Scientist: The target is small ribosomal subunit protein uS17: MSDKIRTLQGRVTSNKMDKTITVAIERQVKHPIYGKYIKRTTKIHAHDEANQCNEGDVVAIRECRPLSKTKSWTLVEVVSKA

The starting antibody Fv, numbered sequentially along each chain, is: VH: QVQLQESGPGLVKPSETLSLTCTVSGFSVSGYAWHWVRQAPGKGLEWLGVIANGVHTDYNTPFTSRLTISVDTSKNQFSLKLSSVTAADTAVYYCARTLLLAFAHWGQGTLVTVSS VL: EIVLTQSPDFQSVTPKEKVTITCRASQSVDDKLHWYQQKPDQSPKLLIKHASTLASGIPSRFSGSGSGTDFTLTINSLEAEDAATYYCQQSDSYPLTFGQGTKLEIK

Co-folded model of the target and the binder:
């Protein structure tokens, strides 16, 4: 049995909470009827232990054991800084 | 450039604890995913575990009861402790960093021999 | 856990020939498959990440392809310095796992 690693990449939209960032994840999904791609955006709370992220940073986050009711993701990497 | 350097005893007695430290330069140990990987002489690569974001650990199943990976942010180091070692734990031990879970940076490795 | 099976285990190859190494995963890993080169007494070196992306500083004679369960590393024109052991590694799931390795030697 394996434990699937869910990694997402997105832009930090908020860092105002201690050790917590809000990350906007943008995806393109194929419309099941029209066949063209549409954009979907999901906002995810992720853990930032060192408070190192700023708004506008591009980050990679991964799924982890829940840290709170709304936070089950953790920062893996700052891909680029704003 | 990121540089990783393993340090620790090269010889460990059976039933004792293998303890290694990886000194990181170029990047903060707090912000990334830091791994231990080993390779028994003449054998393939075996992933041991990871510490991510300074606090989140995941260990390979055979090691969950014996392995501890931890971070010392003041020294910019992360470490491995493997308890109750046997001859089967003889290997070259690598510390490594991933970028999106590909091992982009490796230490040079340190041989640890488990022998009486 | 996801088992990665490489083929062949060993290959003796003439310089300038094309070399193909395969890696088969026991279940889909999407594009989360990476390739490494390891020379004797050296650390592994990342060649290809995410199935097909060439890592920084790696010569263009190396390429990767595949998705899901079947992956290929290709060395388009073998150089003498390419004699090494090659490993695939998946990052779809914990535990992270490596293939058993493919040793290339020069004839």
């Amino acid at each position: 049995m394996s434990d699937k690693i869910r990694t997402l990449q997105g832009r930090v939209t908020s860092n105002k909470m201690d050790k917590t960032i809000t990350v906007a994840i943008e995806r393109q999904v194929k419309h099941p009827i029209y066949g063209k791609y549409i954009k979907r955006t999901t906002k995810i709370h992720a853990h930032d232990e060192a408070n190192q992220c700023n708004e506008g940073d591009v980050v990679a986050i991964r799924e982890c054991r829940p840290l709170s009711k709304t936070k089950s993701w953790t920062l893996v990497e700052v891909v680029s800084k704003a | 450039q990121v540089q990783l350097q393993e340090s620790g005893p090269g010889l460990v007695k059976p039933s004792e604890t293998l303890s290694l430290t990886c000194t990181v330069s170029g990047f903060s140990v707090s912000g990334y995913a830091w791994h231990w990987v080993r390779q028994a002489p003449g054998k393939g690569l075996e992933w041991l575990g990871v510490i991510a974001n300074g606090v989140h650990t995941d260990y390979n199943t055979p090691f969950t009861s014996r392995l501890t990976i931890s971070v010392d942010t003041s020294k910019n180091q992360f470490s491995l402790k493997l308890s109750s070692v046997t001859a089967a734990d003889t290997a070259v031990y690598y510390c490594a960093r991933t970028l999106l879970l590909a091992f982009a940076h490796w230490g040079q490795g340190t041989l640890v021999t488990v022998s009486s | 856990e996801i088992v990665l099976t490489q083929s062949p285990d060993f290959q003796s190859v003439t310089p300038k020939e094309k070399v193909t190494i395969t890696c088969r995963a026991s279940q889909s890993v999407d594009d989360k498959l990476h390739w490494y080169q390891q020379k004797p007494d050296q650390s592994p070196k990342l060649l290809i990440k995410h199935a097909s992306t060439l890592a920084s500083g790696i010569p263009s004679r190396f390429s990767g392809s595949g998705s899901g369960t079947d992956f290929t590393l290709t060395i388009n024109s073998l150089e003498a310095e390419d004699a090494a052991t090659y490993y695939c590694q998946q990052s779809d799931s914990y535990p992270l796992t490596f293939g058993q390795g493919t040793k290339l030697e020069i004839k």

Colleague: Every structure and outcome here is a computed prediction, with no lab measurement behind it.

Scientist: Does heavy-chain Y32->M hurt binding?

Colleague: No, predicted binding is essentially unchanged. In CDR-H1, tyrosine rests against target E77, while methionine touches both E77 and V78. Light-chain Y94 also gains a hydrogen bond to target R62, but the starting design remains the running best.

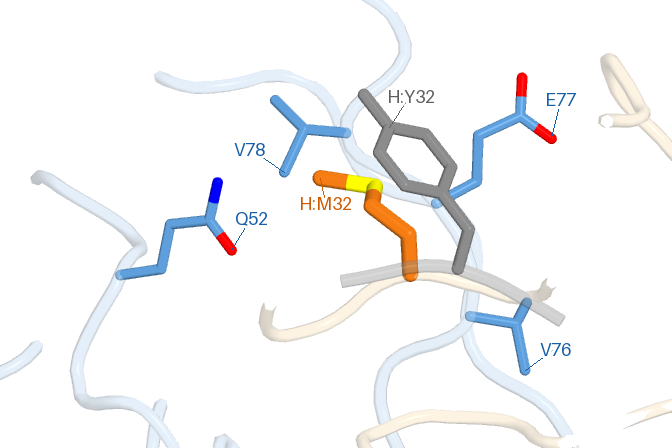
Heavy-chain Y32->M, with the old side chain gray, the new one orange, and target Q52, V76, E77 and V78 blue. Here and below, any dashes link polar atoms that lie close in one sampled model; a bond that most other predictions lack is treated as absent in the text.

Scientist: Does heavy-chain V55->T/L100->M gain affinity?

Colleague: No, it reduces predicted affinity. V55 in CDR-H2 lies against target E49, and the backbone of L100 in CDR-H3 hydrogen-bonds to target E77. The mutant cannot be placed reliably, and neither edit can be blamed alone.

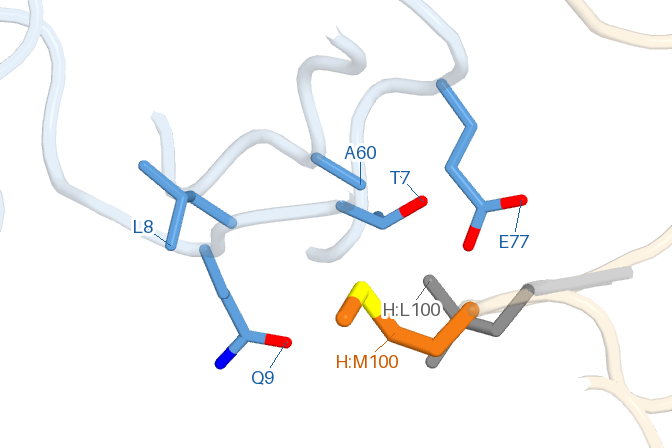
Heavy-chain L100->M with target T7, L8, Q9, A60 and E77.

Scientist: I'm deciding whether to order heavy-chain D58->S. Does it bind better or worse than the running best?

Colleague: Worse; modelled binding drops. D58 in CDR-H2 forms a salt bridge with target R62. Serine's lack of charge probably explains the loss, though the mutant's pose is uncertain.

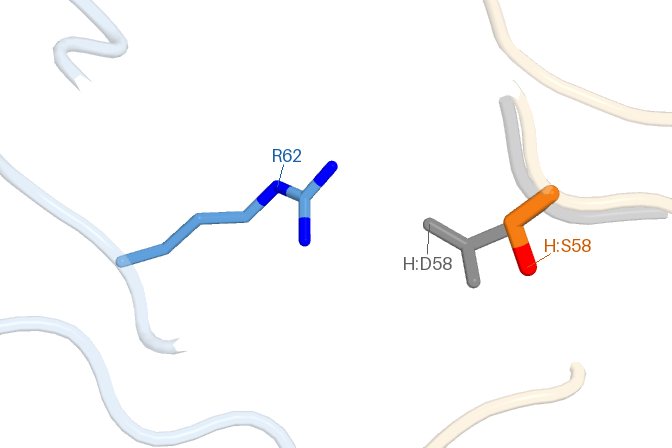
Heavy-chain D58->S laid onto the earlier pose, with target R62.

Scientist: Does heavy-chain Y32->A/light-chain D30->S compromise recognition?

Colleague: No, predicted recognition is about the same, and the running best stands. Alanine only grazes target V76 and E77, serine in CDR-L1 gives up a salt bridge to target K4, and light-chain K32 now sits near that like charge. These contacts don't explain why the mutant holds up.

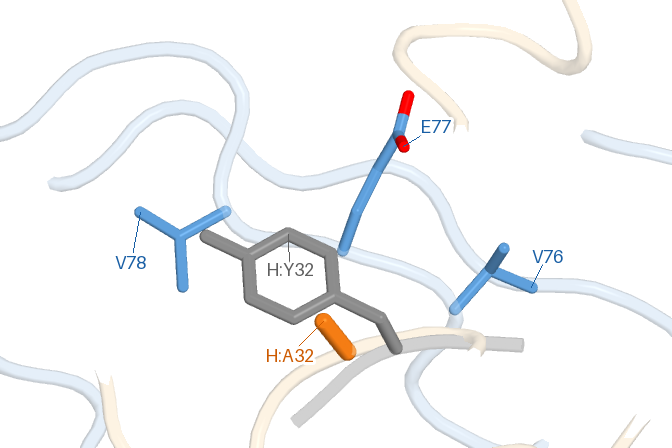
Heavy-chain Y32->A with target V76, E77 and V78.

Scientist: Does heavy-chain A52->Q hurt binding?

Colleague: No, computed binding hardly moves. Alanine in CDR-H2 just brushes target R62, whereas the longer glutamine lies against it and forms a hydrogen bond. That neutral contact brings no clear benefit, so the edit is not kept.

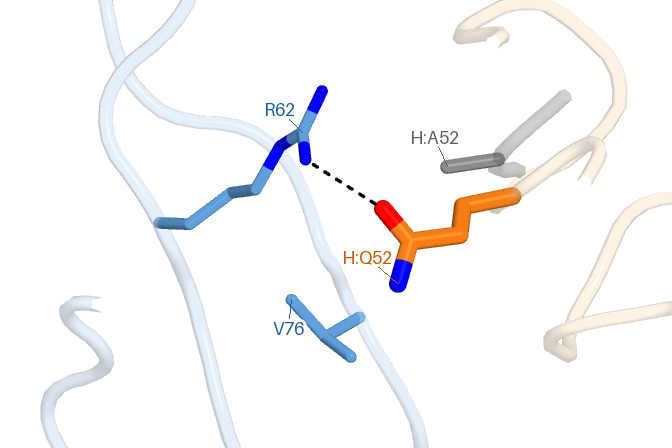
Heavy-chain A52->Q with target R62 and V76.

Scientist: Does heavy-chain N53->V/L100->Y raise affinity?

Colleague: No, affinity is predicted to fall. N53 in CDR-H2 hydrogen-bonds to target T74 and the backbone of target H47, which valine's side chain cannot do. Tyrosine adds bulk where the binder's backbone meets target E77. Either could be responsible, and the mutant has no dependable pose.

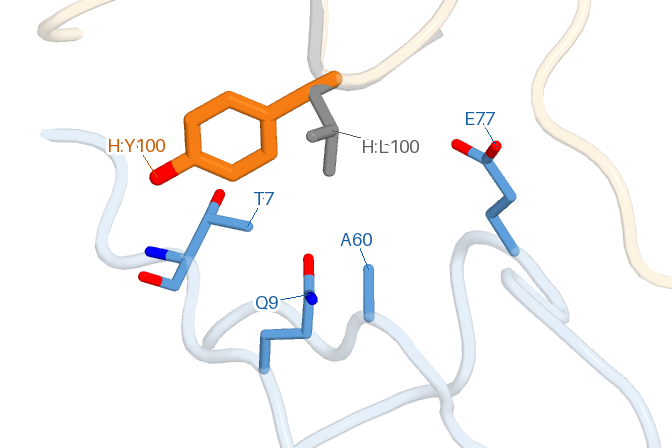
Heavy-chain L100->Y laid onto the earlier pose, with target T7, Q9, A60 and E77.

Scientist: Would heavy-chain D58->G bind better or worse than the running best?

Colleague: Worse, by prediction, and its placement is unresolved. Glycine, like serine, removes the charge that pairs with target R62, strengthening the inference that this salt bridge matters.

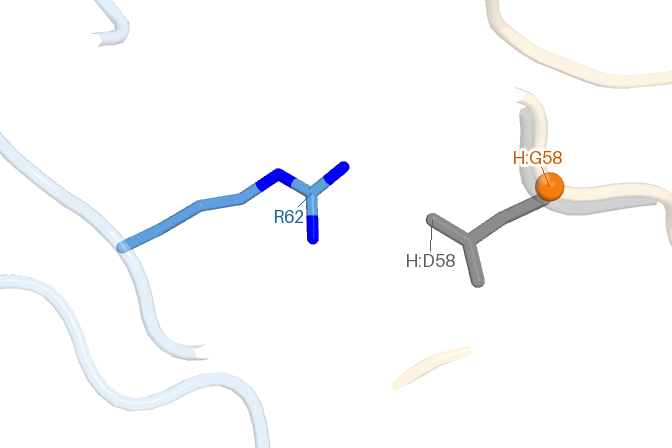
Heavy-chain D58->G laid onto the earlier pose, with target R62.

Scientist: Does heavy-chain L99->R/L101->I compromise recognition?

Colleague: No, predicted recognition improves, and this CDR-H3 mutant becomes the running best. Arginine keeps leucine's contact with target E77 and adds a salt bridge to it. Position 101 trades packing against target I5 for a glancing touch on T7, and light-chain Y94 gains a hydrogen bond to target R62. The new charge pair is a plausible cause, but this mutant alone cannot separate the edits.

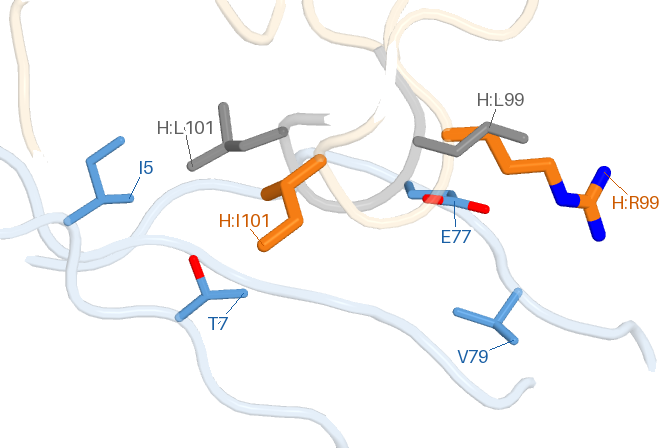
Heavy-chain L99->R/L101->I with target I5, T7, E77 and V79.

Scientist: Does heavy-chain H56->R hurt binding?

Colleague: Yes, predicted binding falls sharply. H56 in CDR-H2 nestles against target C64, L67 and T74, and hydrogen-bonds to T74. A long, charged arginine probably fits poorly where the compact ring sat, though there is no trustworthy pose to confirm it.

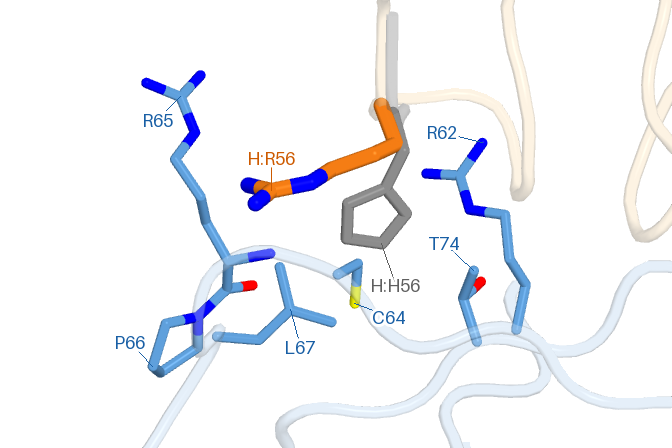
Heavy-chain H56->R laid onto the earlier pose, with target R62, C64, R65, P66, L67 and T74.

Scientist: Is heavy-chain A33->E a gain-of-affinity edit?

Colleague: Yes, computed affinity improves, and it joins the running best. Alanine in CDR-H1 scarcely reaches target V76. Glutamate rests against that valine and forms a salt bridge with target R62, so both its length and its charge appear useful.

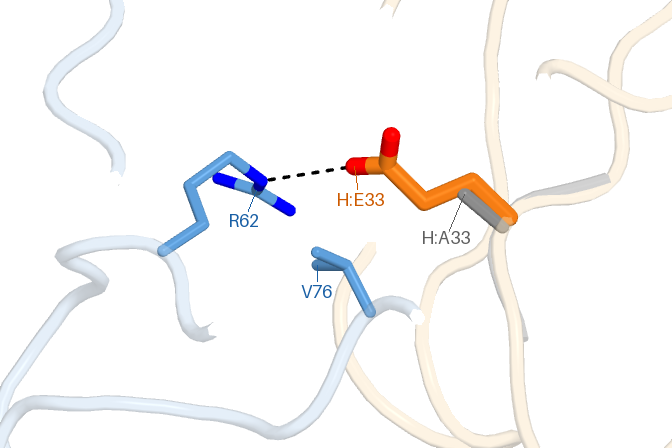
Heavy-chain A33->E with target R62 and V76.

Scientist: If I order heavy-chain R99->L, should I expect better or worse binding?

Colleague: Worse; predicted binding drops, so R99 stays. Leucine still touches target E77 but cannot form the salt bridge. With heavy-chain I101 unchanged, this reversal isolates the arginine's contribution and suggests that its charge matters.

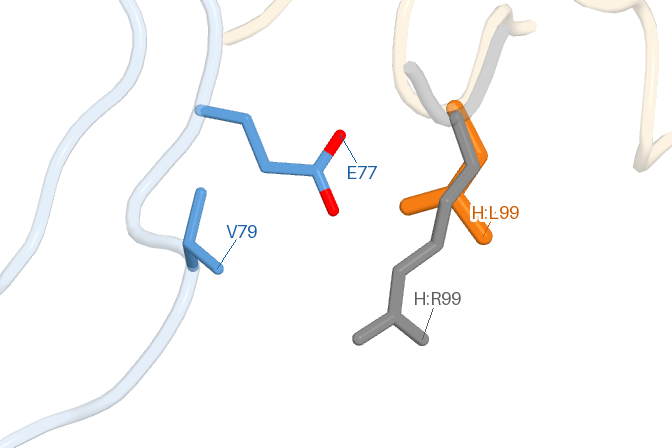
Heavy-chain R99->L with target E77 and V79.

Scientist: Does light-chain K32->Y compromise recognition?

Colleague: Yes, modelled recognition suffers. This CDR-L1 lysine sits near target K4, while tyrosine finds no lasting partner. An apparent repulsion disappears, and the backbone of heavy-chain T57 gains a hydrogen bond to target R65, so the contacts leave the loss unexplained.

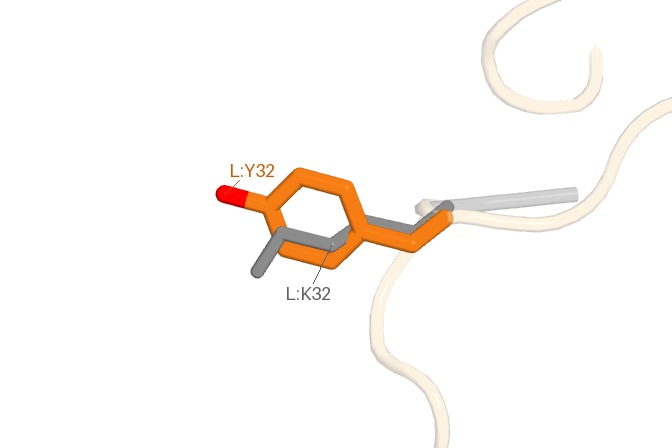
Light-chain K32->Y, with no target residue close enough to be drawn.

Scientist: Does light-chain S91->M hurt binding?

Colleague: No, expected binding is essentially unchanged, and serine stays. Both side chains at this CDR-L3 position only skim target I5, so the larger, more hydrophobic methionine seems to add no useful packing.

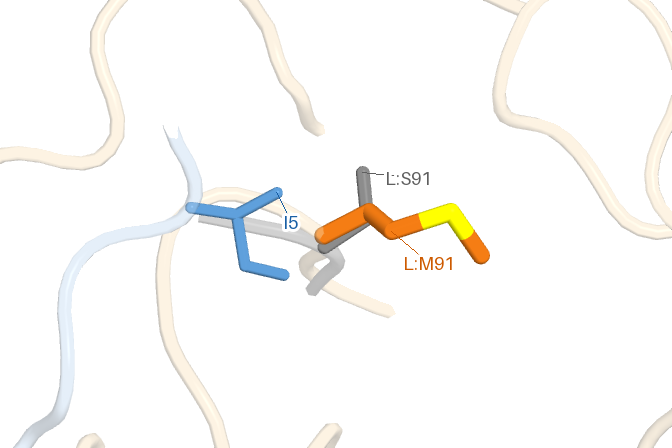
Light-chain S91->M with target I5.

Scientist: Is heavy-chain G54->I a gain-of-affinity edit?

Colleague: Yes, predicted affinity rises, and the edit is carried forward. Glycine in CDR-H2 makes no consistent contact, whereas isoleucine settles against target loop residues E49 and A50. It probably covers their nonpolar parts, since even glutamate offers a hydrocarbon stretch to lean on.

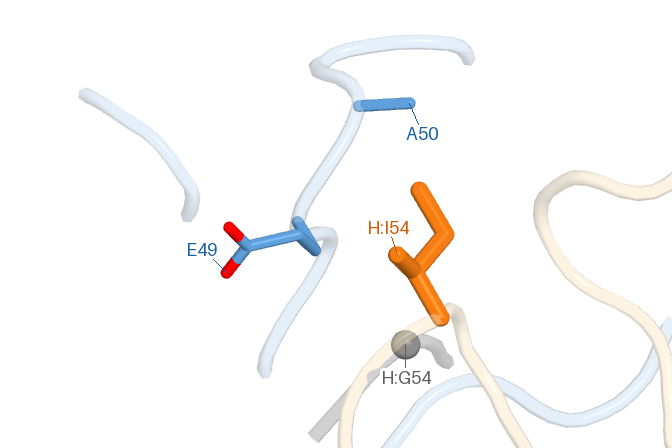
Heavy-chain G54->I with target E49 and A50.

Scientist: Does heavy-chain G31->N/T98->A bind better or worse than the running best?

Colleague: Better; computed binding improves, and both edits are kept. G31 in CDR-H1 shares a backbone-to-backbone hydrogen bond with target E77. Asparagine instead lies against target E77 and V78 and hydrogen-bonds to the V78 backbone. Heavy-chain Y32 gains a backbone pairing with target V76, and heavy-chain I101 now rests on target I5. Position 98 in CDR-H3 has no stable target contact either way, but it could influence loop shape, so neither edit earns sole credit.

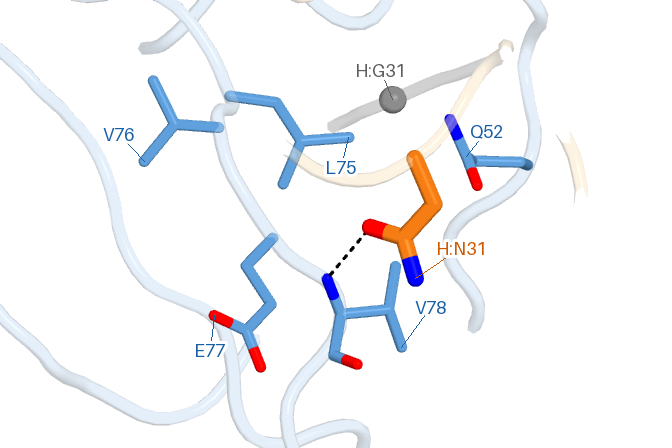
Heavy-chain G31->N with target Q52, L75, V76, E77 and V78.

Scientist: Which design is best overall?

Colleague: The one carrying heavy-chain G31->N/A33->E/G54->I/T98->A/L99->R/L101->I, with the light chain unchanged. Its interface is confidently modelled, and it is predicted to bind far better than the start.

Its sequence is: VH: QVQLQESGPGLVKPSETLSLTCTVSGFSVSNYEWHWVRQAPGKGLEWLGVIANIVHTDYNTPFTSRLTISVDTSKNQFSLKLSSVTAADTAVYYCARARLIAFAHWGQGTLVTVSS VL: EIVLTQSPDFQSVTPKEKVTITCRASQSVDDKLHWYQQKPDQSPKLLIKHASTLASGIPSRFSGSGSGTDFTLTINSLEAEDAATYYCQQSDSYPLTFGQGTKLEIK

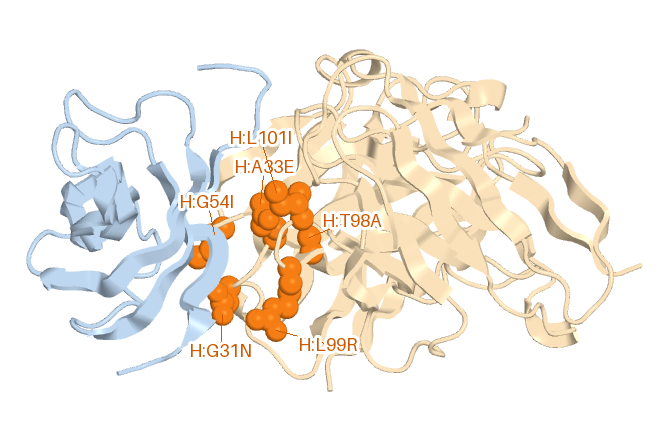
The final complex, with the target pale blue, the binder pale orange, and side chains that differ from the start as orange spheres.

Scientist: What does this target want from a binder?

Colleague: The predictions favor opposite charges facing its strands: acidic heavy-chain E33 and D58 for target R62, and basic heavy-chain R99 for target E77. They also favor histidine at heavy-chain 56 against target C64, L67 and T74, and a hydrophobic side chain at heavy-chain 54 against target E49 and A50. Hydrogen-bonding asparagines appear to suit heavy-chain 31 and 53, though neither is tested alone. Light-chain D92 and Y94, never edited, hold target D3 to I5 through backbone hydrogen bonds, a salt bridge and packing.

The predictions argue against removing the charge at heavy-chain 58 or 99, against tyrosine at light-chain 32, and especially against arginine at heavy-chain 56. Both paired edits involving heavy-chain L100 also fare worse, so leucine is the cautious choice there. Heavy-chain 32 and 52 and light-chain 30 and 91 tolerate the replacements tried, without a predicted gain.